# Mutating an antibody Fv against a bacterial mRNA interferase

The target is a bacterial mRNA interferase, a type of enzyme that cleaves messenger RNA. The site combines an acidic helix with neighbouring strands and loops that bear both charged and hydrophobic side chains.

Target sequence: MVKEFEVYLVNLDPTVGLEIKKTRPCVVLSSAEMNSVLGTVIIAPMTTTLRGYPSRLEIRFQSKFCEICLDQIRAVDESRLSKNSLGRLKQEDIDEVKDTMVEMFKL

Starting Fv: VH: QVQLVQSGAEVKKPGSSVKVSCKASGGILNSRRISWVRQAPGQGLEYLGYINLFNGHPNYNEKFKGRVTITADKSTSTAYMELSSLRSEDTAVYYCARPVLRESDPSNYAFVWGQGTMVTVSS VL: DVVMTQSPLSLPVTLGQPASISCRSSQSLLDSDGNTYLNWFQQRPGQSPRRLIYKVSNRVSGVPDRFSGSGSGTDFTLKISRVEAEDVGVYYCMQFEPKRWTFGQGTKLEIK

The two are predicted to dock like this:
Amino acid sequence: MVKEFEVYLVNLDPTVGLEIKKTRPCVVLSSAEMNSVLGTVIIAPMTTTLRGYPSRLEIRFQSKFCEICLDQIRAVDESRLSKNSLGRLKQEDIDEVKDTMVEMFKL
Amino acid sequence: QVQLVQSGAEVKKPGSSVKVSCKASGGILNSRRISWVRQAPGQGLEYLGYINLFNGHPNYNEKFKGRVTITADKSTSTAYMELSSLRSEDTAVYYCARPVLRESDPSNYAFVWGQGTMVTVSS
Amino acid sequence: DVVMTQSPLSLPVTLGQPASISCRSSQSLLDSDGNTYLNWFQQRPGQSPRRLIYKVSNRVSGVPDRFSGSGSGTDFTLKISRVEAEDVGVYYCMQFEPKRWTFGQGTKLEIK
């Protein structure tokens, strides 16, 4: 079962233009309840290239500096996800992701 | 040139509170976090926490949780640090600081510091 | 929590002589990516801190080459090959994390 705020390797290809590509860590944003029913998962990619955009959050995940790229949220088929989770975000990072999404979508 | 400008010195009585401002200006911002650090006379630097100016999300050093409130006004790019229930031990210079990514080395942050705000707590 | 311990806390030095400041962390600062995010800051009298060294041994642009950093794991050293009058101040080692900064106690460098 794919749970929210867990990180999976996700194959993002094919992509166009400035879309983040390749297979890379992505954090799951959609709830476990949605994921179990829909067969698709909503994710945000993570990258070690730090850009500092307001919609991107700097964190340390498994000892690496990276950004969660909330400007690149997308839905993907669950078959794009690796079998095993790489781990869950720390709660303090989860809280900041939520606050960023609230501001990003003017909720 | 990136700048952080802080509010002026304050003298406070024990048991009161103080609110220090930090206005950010200039430059493209690759990080929206403004951090707060203090330095008591003759003492070292002590990290208090930060605020993210985009999302308003604060983060606190556990040692100060409950007495420190860090807020932001996004429209003016200003962070505020409020310390309550002041004691003489809170007499210090309070700095805001911001790590800024350099284009040529994303792991090499430049640190921009405010000029410091002296807060004196005395009877 | 990581604790950063500096020695000495006071360092009187004769002009032109070398100086060495030690920093020890309570836990290894070596990252799984092979980097160590250990910084050295200088705070001159009456000024805000400024960074001299990042990632153990990399000099910030504009920092004189008489400053050098070394170390790994839990043990780190800042060296000044020839102390000049402008080097007076307090030196801090610092672990940088995105959500938390940890400073050593500081080492006050003075000219004898």
């Amino acid at each position: 079962m794919v749970k929210e705020f867990e990180v999976y390797l996700v194959n993002l290809d094919p992509t166009v233009g400035l879309e983040i590509k390749k297979t890379r860590p992505c954090v799951v944003l959609s709830s476990a309840e949605m994921n179990s029913v829909l067969g698709t998962v909503i994710i945000a990619p993570m990258t070690t290239t730090l850009r500092g955009y307001p919609s991107r959050l700097e964190i340390r995940f498994q000892s690496k500096f990276c950004e969660i790229c909330l400007d690149q949220i997308r839905a993907v088929d669950e078959s794009r996800l690796s079998k095993n989770s790489l781990g869950r975000l720390k709660q303090e990072d989860i809280d900041e992701v939520k606050d960023t999404m609230v501001e990003m979508f003017k909720l | 040139q990136v700048q952080l400008v802080q509010s002026g010195a304050e003298v406070k009585k024990p048991g009161s509170s103080v609110k220090v401002s930090c206005k950010a200006s200039g430059g493209i911002l690759n990080s929206r976090r403004i951090s707060w650090v203090r330095q008591a006379p003759g003492q070292g630097l002590e990290y208090l926490g930060y605020i993210n100016l985009f999302n308003g999300h604060p983060n606190y050093n556990e040692k100060f949780k409950g007495r420190v409130t860090i807020t932001a006004d996004k429209s003016t790019s200003t962070a505020y640090m409020e310390l309550s229930s002041l004691r003489s031990e809170d007499t210090a210079v309070y700095y805001c600081a911001r790590p800024v990514l350099r284009e040529s080395d994303p792991s090499n942050y430049a640190f921009v510091w405010g000029q410091g705000t002296m807060v004196t707590v005395s009877s | 929590d990581v604790v950063m311990t500096q020695s000495p806390l006071s360092l009187p030095v004769t002009l032109g002589q070398p100086a060495s400041i030690s920093c020890r962390s309570s836990q290894s600062l070596l990252d799984s990516d092979g980097n160590t995010y250990l910084n050295w800051f200088q705070q001159r009298p009456g000024q805000s801190p400024r960074r001299l060294i990042y990632k153990v041994s990399n000099r910030v642009s504009g920092v004189p080459d008489r400053f050098s950093g070394s170390g790994s794991g839990t043990d780190f050293t800042l060296k000044i090959s020839r102390v000049e009058a402008e080097d007076v101040g307090v030196y801090y080692c610092m672990q940088f994390e995105p959500k938390r900064w940890t400073f050593g106690q500081g080492t006050k460098l003075e000219i004898k």

All structures and binding effects described here are computed predictions, plausible but unmeasured. Residues are numbered sequentially along each chain, and binder residues are labelled heavy or light. Each round mutates the best design so far, called the reference, and is judged against it.

1. Carrying heavy N55Q, the binder forms a predicted interaction weaker than that of the reference. Heavy Asn55 rests against target Asp99 and Thr100 and hydrogen-bonds to the latter. Glutamine may be too long for this spot on the helix, although the mutant cannot be placed reliably. The starting design remains the reference.

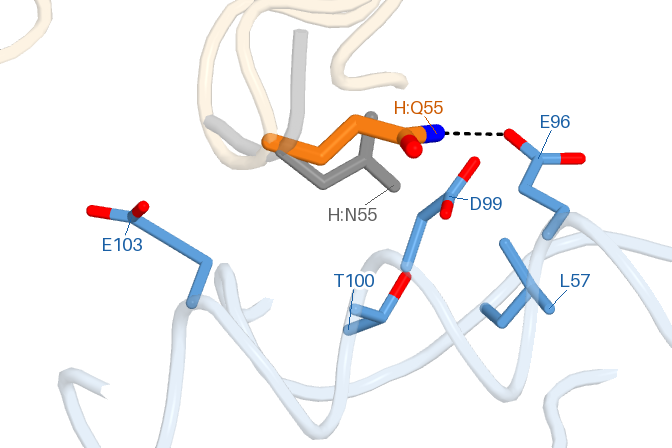
Heavy N55Q is shown with the old side chain in gray, the new one in orange, and target residues including Asp99 and Thr100 in blue. Here and below, any dashes link polar atoms that lie close in one sampled model; only those that persist from model to model count as bonds in the text.

2. With heavy L29S and light P98I, the binder is expected to bind far less avidly. Heavy Leu29 only grazes target Gly52, whereas light Pro98 sits against the hydrophobic target residues Ile59 and Phe65. The mutant's pose is uncertain, and the loss cannot be assigned to either mutation alone. Both are dropped.

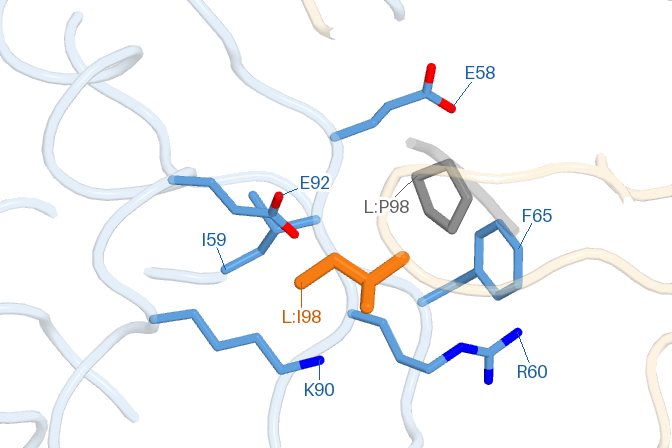
Light P98I is overlaid on the reference pose near target Ile59 and Phe65.

3. The mutant with heavy S31Y and light P98E looks like a step backward in the prediction. Heavy Ser31 lightly brushes target Gly52 and Glu58. Tyrosine adds bulk there, while glutamate puts a charge where light Pro98 meets target Ile59 and Phe65. Either could be responsible, and no dependable pose separates them. Neither is kept.

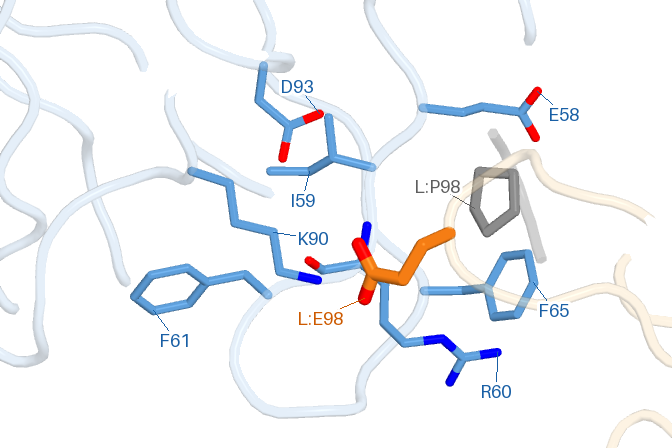
Light P98E is overlaid on the reference pose near target Glu58, Ile59 and Phe65.

4. Carrying light K99L, the binder forms a far weaker computed interaction than the reference does. Light Lys99 lies against target Glu92 and forms salt bridges with target Asp93 and Glu96. The mutant's position is unresolved, but leucine cannot pair with these acids, which probably explains the loss. Lysine stays.

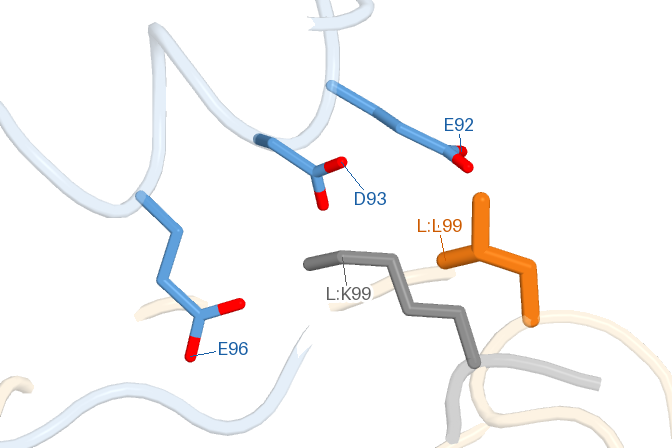
Light K99L is overlaid on the reference pose beside target Glu92, Asp93 and Glu96.

5. With heavy L29Y, the binder is predicted to bind far less avidly. The marginal contact of heavy Leu29 with target Gly52 does not explain so large an effect, and the mutant has no trustworthy pose. Leucine may help shape the CDR-H1 loop, and it is retained.

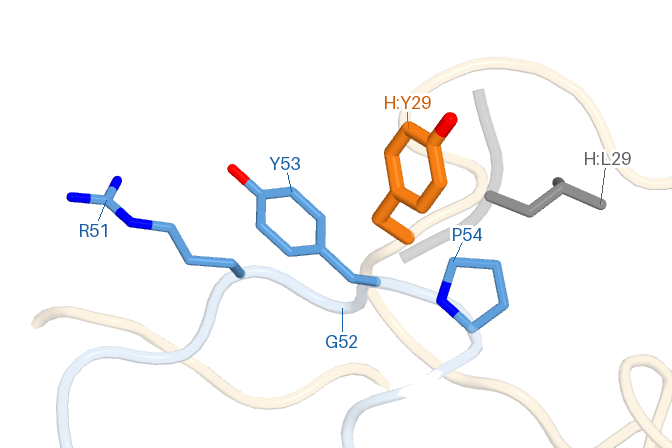
Heavy L29Y is shown with target Arg51, Gly52, Tyr53 and Pro54.

6. The mutant with heavy I28F and heavy S104E looks like an improvement in predicted binding. Neither position makes lasting contact with the target before or after, so the contacts offer no explanation. An indirect effect on loop shape or overall charge is possible, but neither mutation can be credited alone. Both enter the reference.

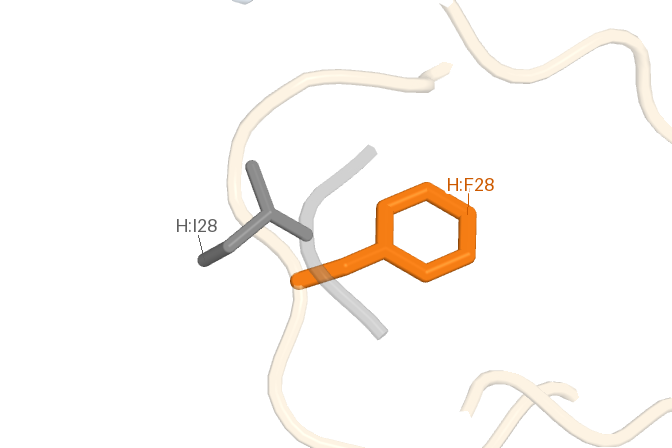
Heavy I28F is shown with no target residue close enough to be drawn.

7. Carrying heavy R32I, the binder forms a modelled interaction that roughly matches that of the reference. Isoleucine leans on target Pro54 as arginine does, and heavy Phe28 now reaches the same proline. One hydrocarbon surface seems to substitute for another without net benefit, so the reference is unchanged.

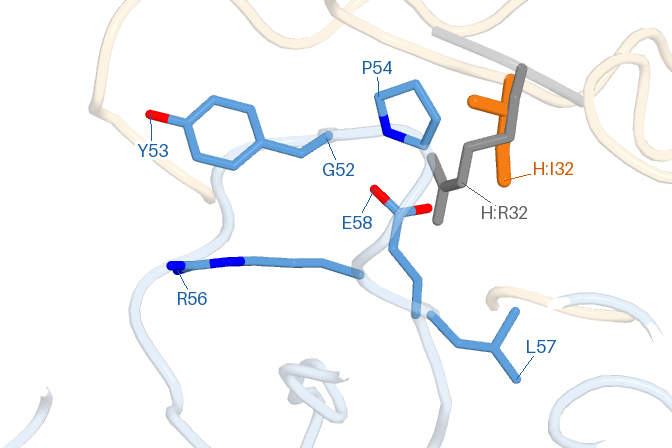
Heavy R32I is shown with target Gly52, Tyr53 and Pro54.

8. With heavy N30D, the binder is expected to bind less avidly. Heavy Asn30 skims target Arg51, Gly52 and Tyr53, whereas aspartate keeps only the faint contact with Gly52. A neutral amide, which can donate hydrogen bonds, may suit this loop better than a carboxylate, despite the nearby arginine. The mutation is dropped.

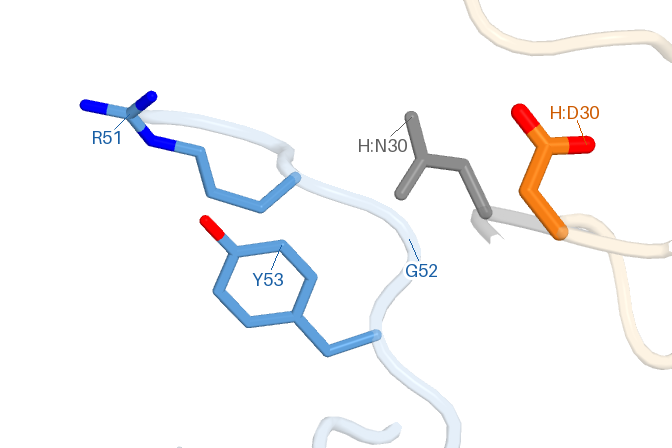
Heavy N30D is shown with target Arg51, Gly52 and Tyr53.

9. The mutant with heavy Y50K and light E97V looks like a large step backward in computed binding. Heavy Tyr50 hydrogen-bonds to target Glu96, but lysine finds no stable partner despite its complementary charge. Light Glu97 forms a salt bridge with target Arg60, which valine scarcely reaches. Heavy Asn55 gains a hydrogen bond to target Glu96, yet light Ser32 loses its bond to the backbone of target Gln62, and packing loosens at target Glu58 and Asp99. The damage spans both chains and cannot be apportioned between the mutations. Neither is kept.

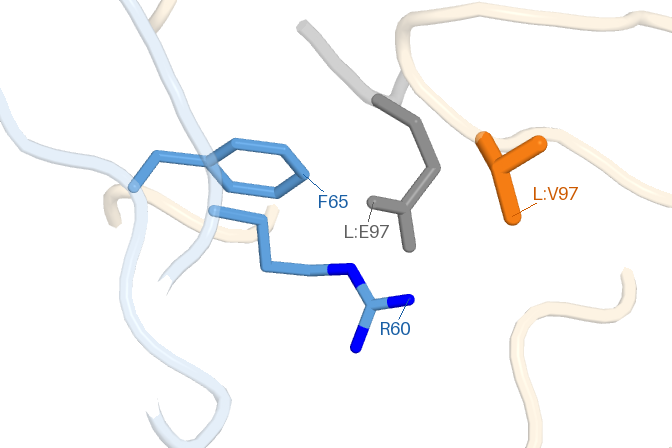
Light E97V is shown with target Arg60 and Phe65.

10. Carrying heavy R32Q, the binder forms a predicted interaction stronger than that of the reference. Glutamine preserves the contact with target Pro54, while heavy Tyr109 loses its packing against target Glu58, so these contacts do not explain the gain. Since isoleucine brings no benefit, removing the charge seems insufficient, and a neutral polar group may be what helps. The mutant becomes the reference.

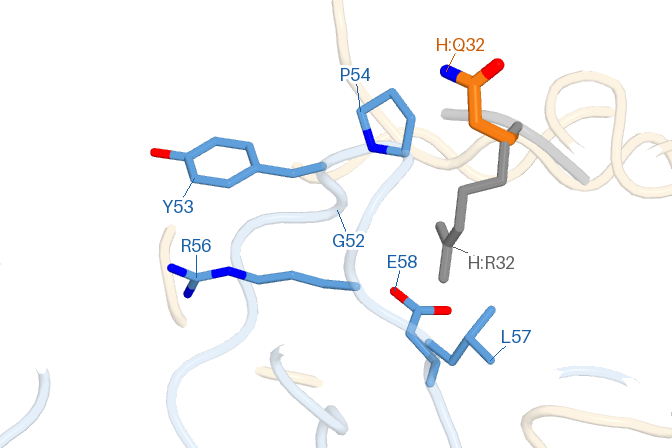
Heavy R32Q is shown with target Gly52, Tyr53 and Pro54.

11. With heavy N55S, the binder is expected to bind more avidly. Serine gives up the hydrogen bond to target Thr100 but still nestles against it and target Asp99, and heavy Tyr109 settles back against target Glu58. Serine thus ranks above asparagine, which earlier ranks above glutamine, suggesting that small size matters more here than that bond. The mutation is carried forward.

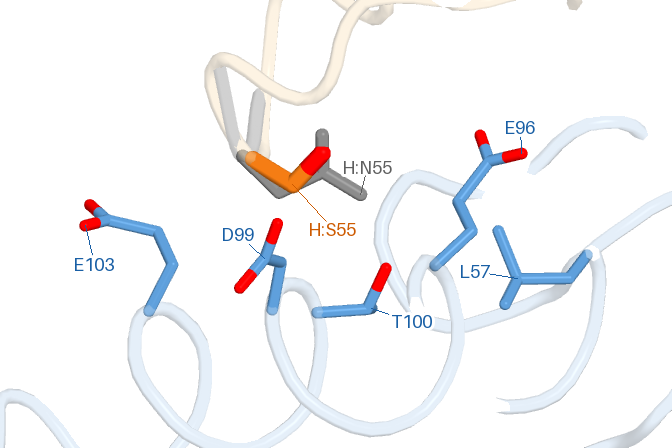
Heavy N55S is shown with target Glu96, Asp99 and Thr100.

12. The mutant with heavy R33N and heavy Y109V looks like a major setback in the prediction. Heavy Arg33 links strand and helix, hydrogen-bonding to the backbone of target Glu58 and forming a salt bridge with target Glu96. Asparagine hardly reaches either. Valine gives up the hydrogen bond and packing of heavy Tyr109 with target Glu58 and only brushes target Phe65. Other binder residues also lose packing at target Phe65, Asp93 and Glu96. Shorter side chains probably cannot span these gaps, though their separate costs are unknown. Both mutations are dropped.

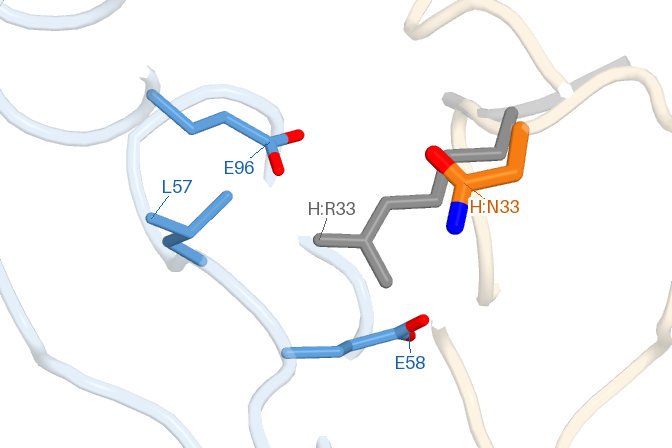
Heavy R33N is shown with target Leu57, Glu58 and Glu96.

13. Carrying heavy P106S, the binder forms a computed interaction about equal to that of the reference. Both proline and serine lie against target Leu50, so this contact apparently does not need the rigid ring. The reference keeps proline.

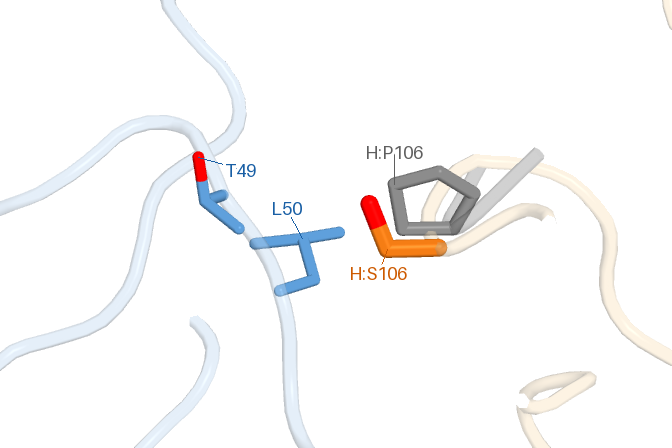
Heavy P106S is shown with target Thr49 and Leu50.

14. With heavy H57E, the binder is predicted to bind far less avidly. Heavy His57 fits against target Asp95, Glu96 and Asp99 and hydrogen-bonds to Asp99. Glutamate still touches Asp99 but sets a negative charge beside it, making repulsion the likely cause. Heavy Tyr50 also loses its hold on target Glu96, as does heavy Ser55 on target Thr100. New contacts with target Glu58, Ser63 and Phe65 do not compensate, and histidine stays.

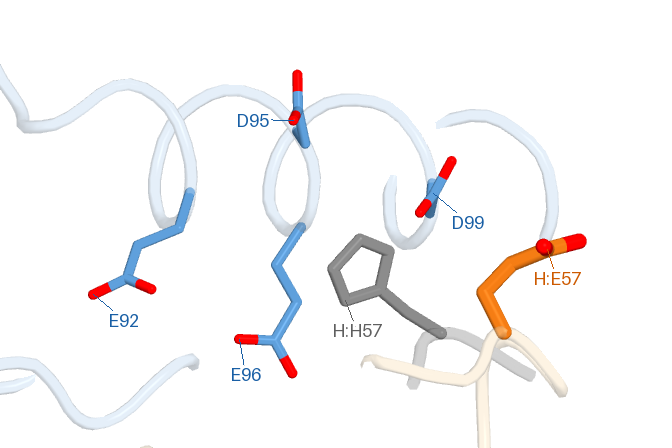
Heavy H57E is shown with target Asp95, Glu96 and Asp99.

The best design overall is that of round 11, which carries heavy I28F, R32Q, N55S and S104E with an unchanged light chain. Its predicted binding is far better than that of the starting Fv, and its interface is modelled with confidence.

Final Fv: VH: QVQLVQSGAEVKKPGSSVKVSCKASGGFLNSQRISWVRQAPGQGLEYLGYINLFSGHPNYNEKFKGRVTITADKSTSTAYMELSSLRSEDTAVYYCARPVLREEDPSNYAFVWGQGTMVTVSS VL: DVVMTQSPLSLPVTLGQPASISCRSSQSLLDSDGNTYLNWFQQRPGQSPRRLIYKVSNRVSGVPDRFSGSGSGTDFTLKISRVEAEDVGVYYCMQFEPKRWTFGQGTKLEIK

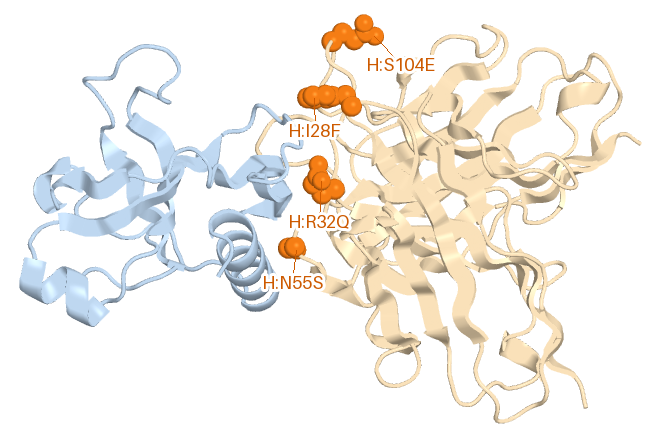
The whole final complex is shown with the target in pale blue, the binder in pale orange, and side chains that differ from the start as orange spheres.

Along the target's acidic helix, the predictions favor positive charges and hydrogen-bond donors. Single mutations support light Lys99, opposite target Asp93 and Glu96, and heavy His57, opposite target Asp99. Heavy Arg33 and Tyr50 also engage target Glu96, though they are tested only alongside other mutations. Beside target Thr100, a small side chain such as heavy Ser55 is preferred.

On the strands, the favored designs pair light Glu97 with target Arg60, heavy Tyr109 with target Glu58, and light Pro98 with target Ile59 and Phe65, again on evidence from paired mutations. At the adjoining loop, a neutral amide fares best at heavy position 32, where the final model shows glutamine touching target Pro54 and hydrogen-bonding to the backbone of target Gly52. Heavy Phe28 and Glu104 are favored as a pair, and heavy position 106 accepts proline or serine.

The predictions argue against placing an acid at heavy position 57 or 30, trading light Lys99 for a hydrophobic residue, or lengthening the side chain at heavy position 55. They also favor keeping heavy Leu29, however little of the target it touches.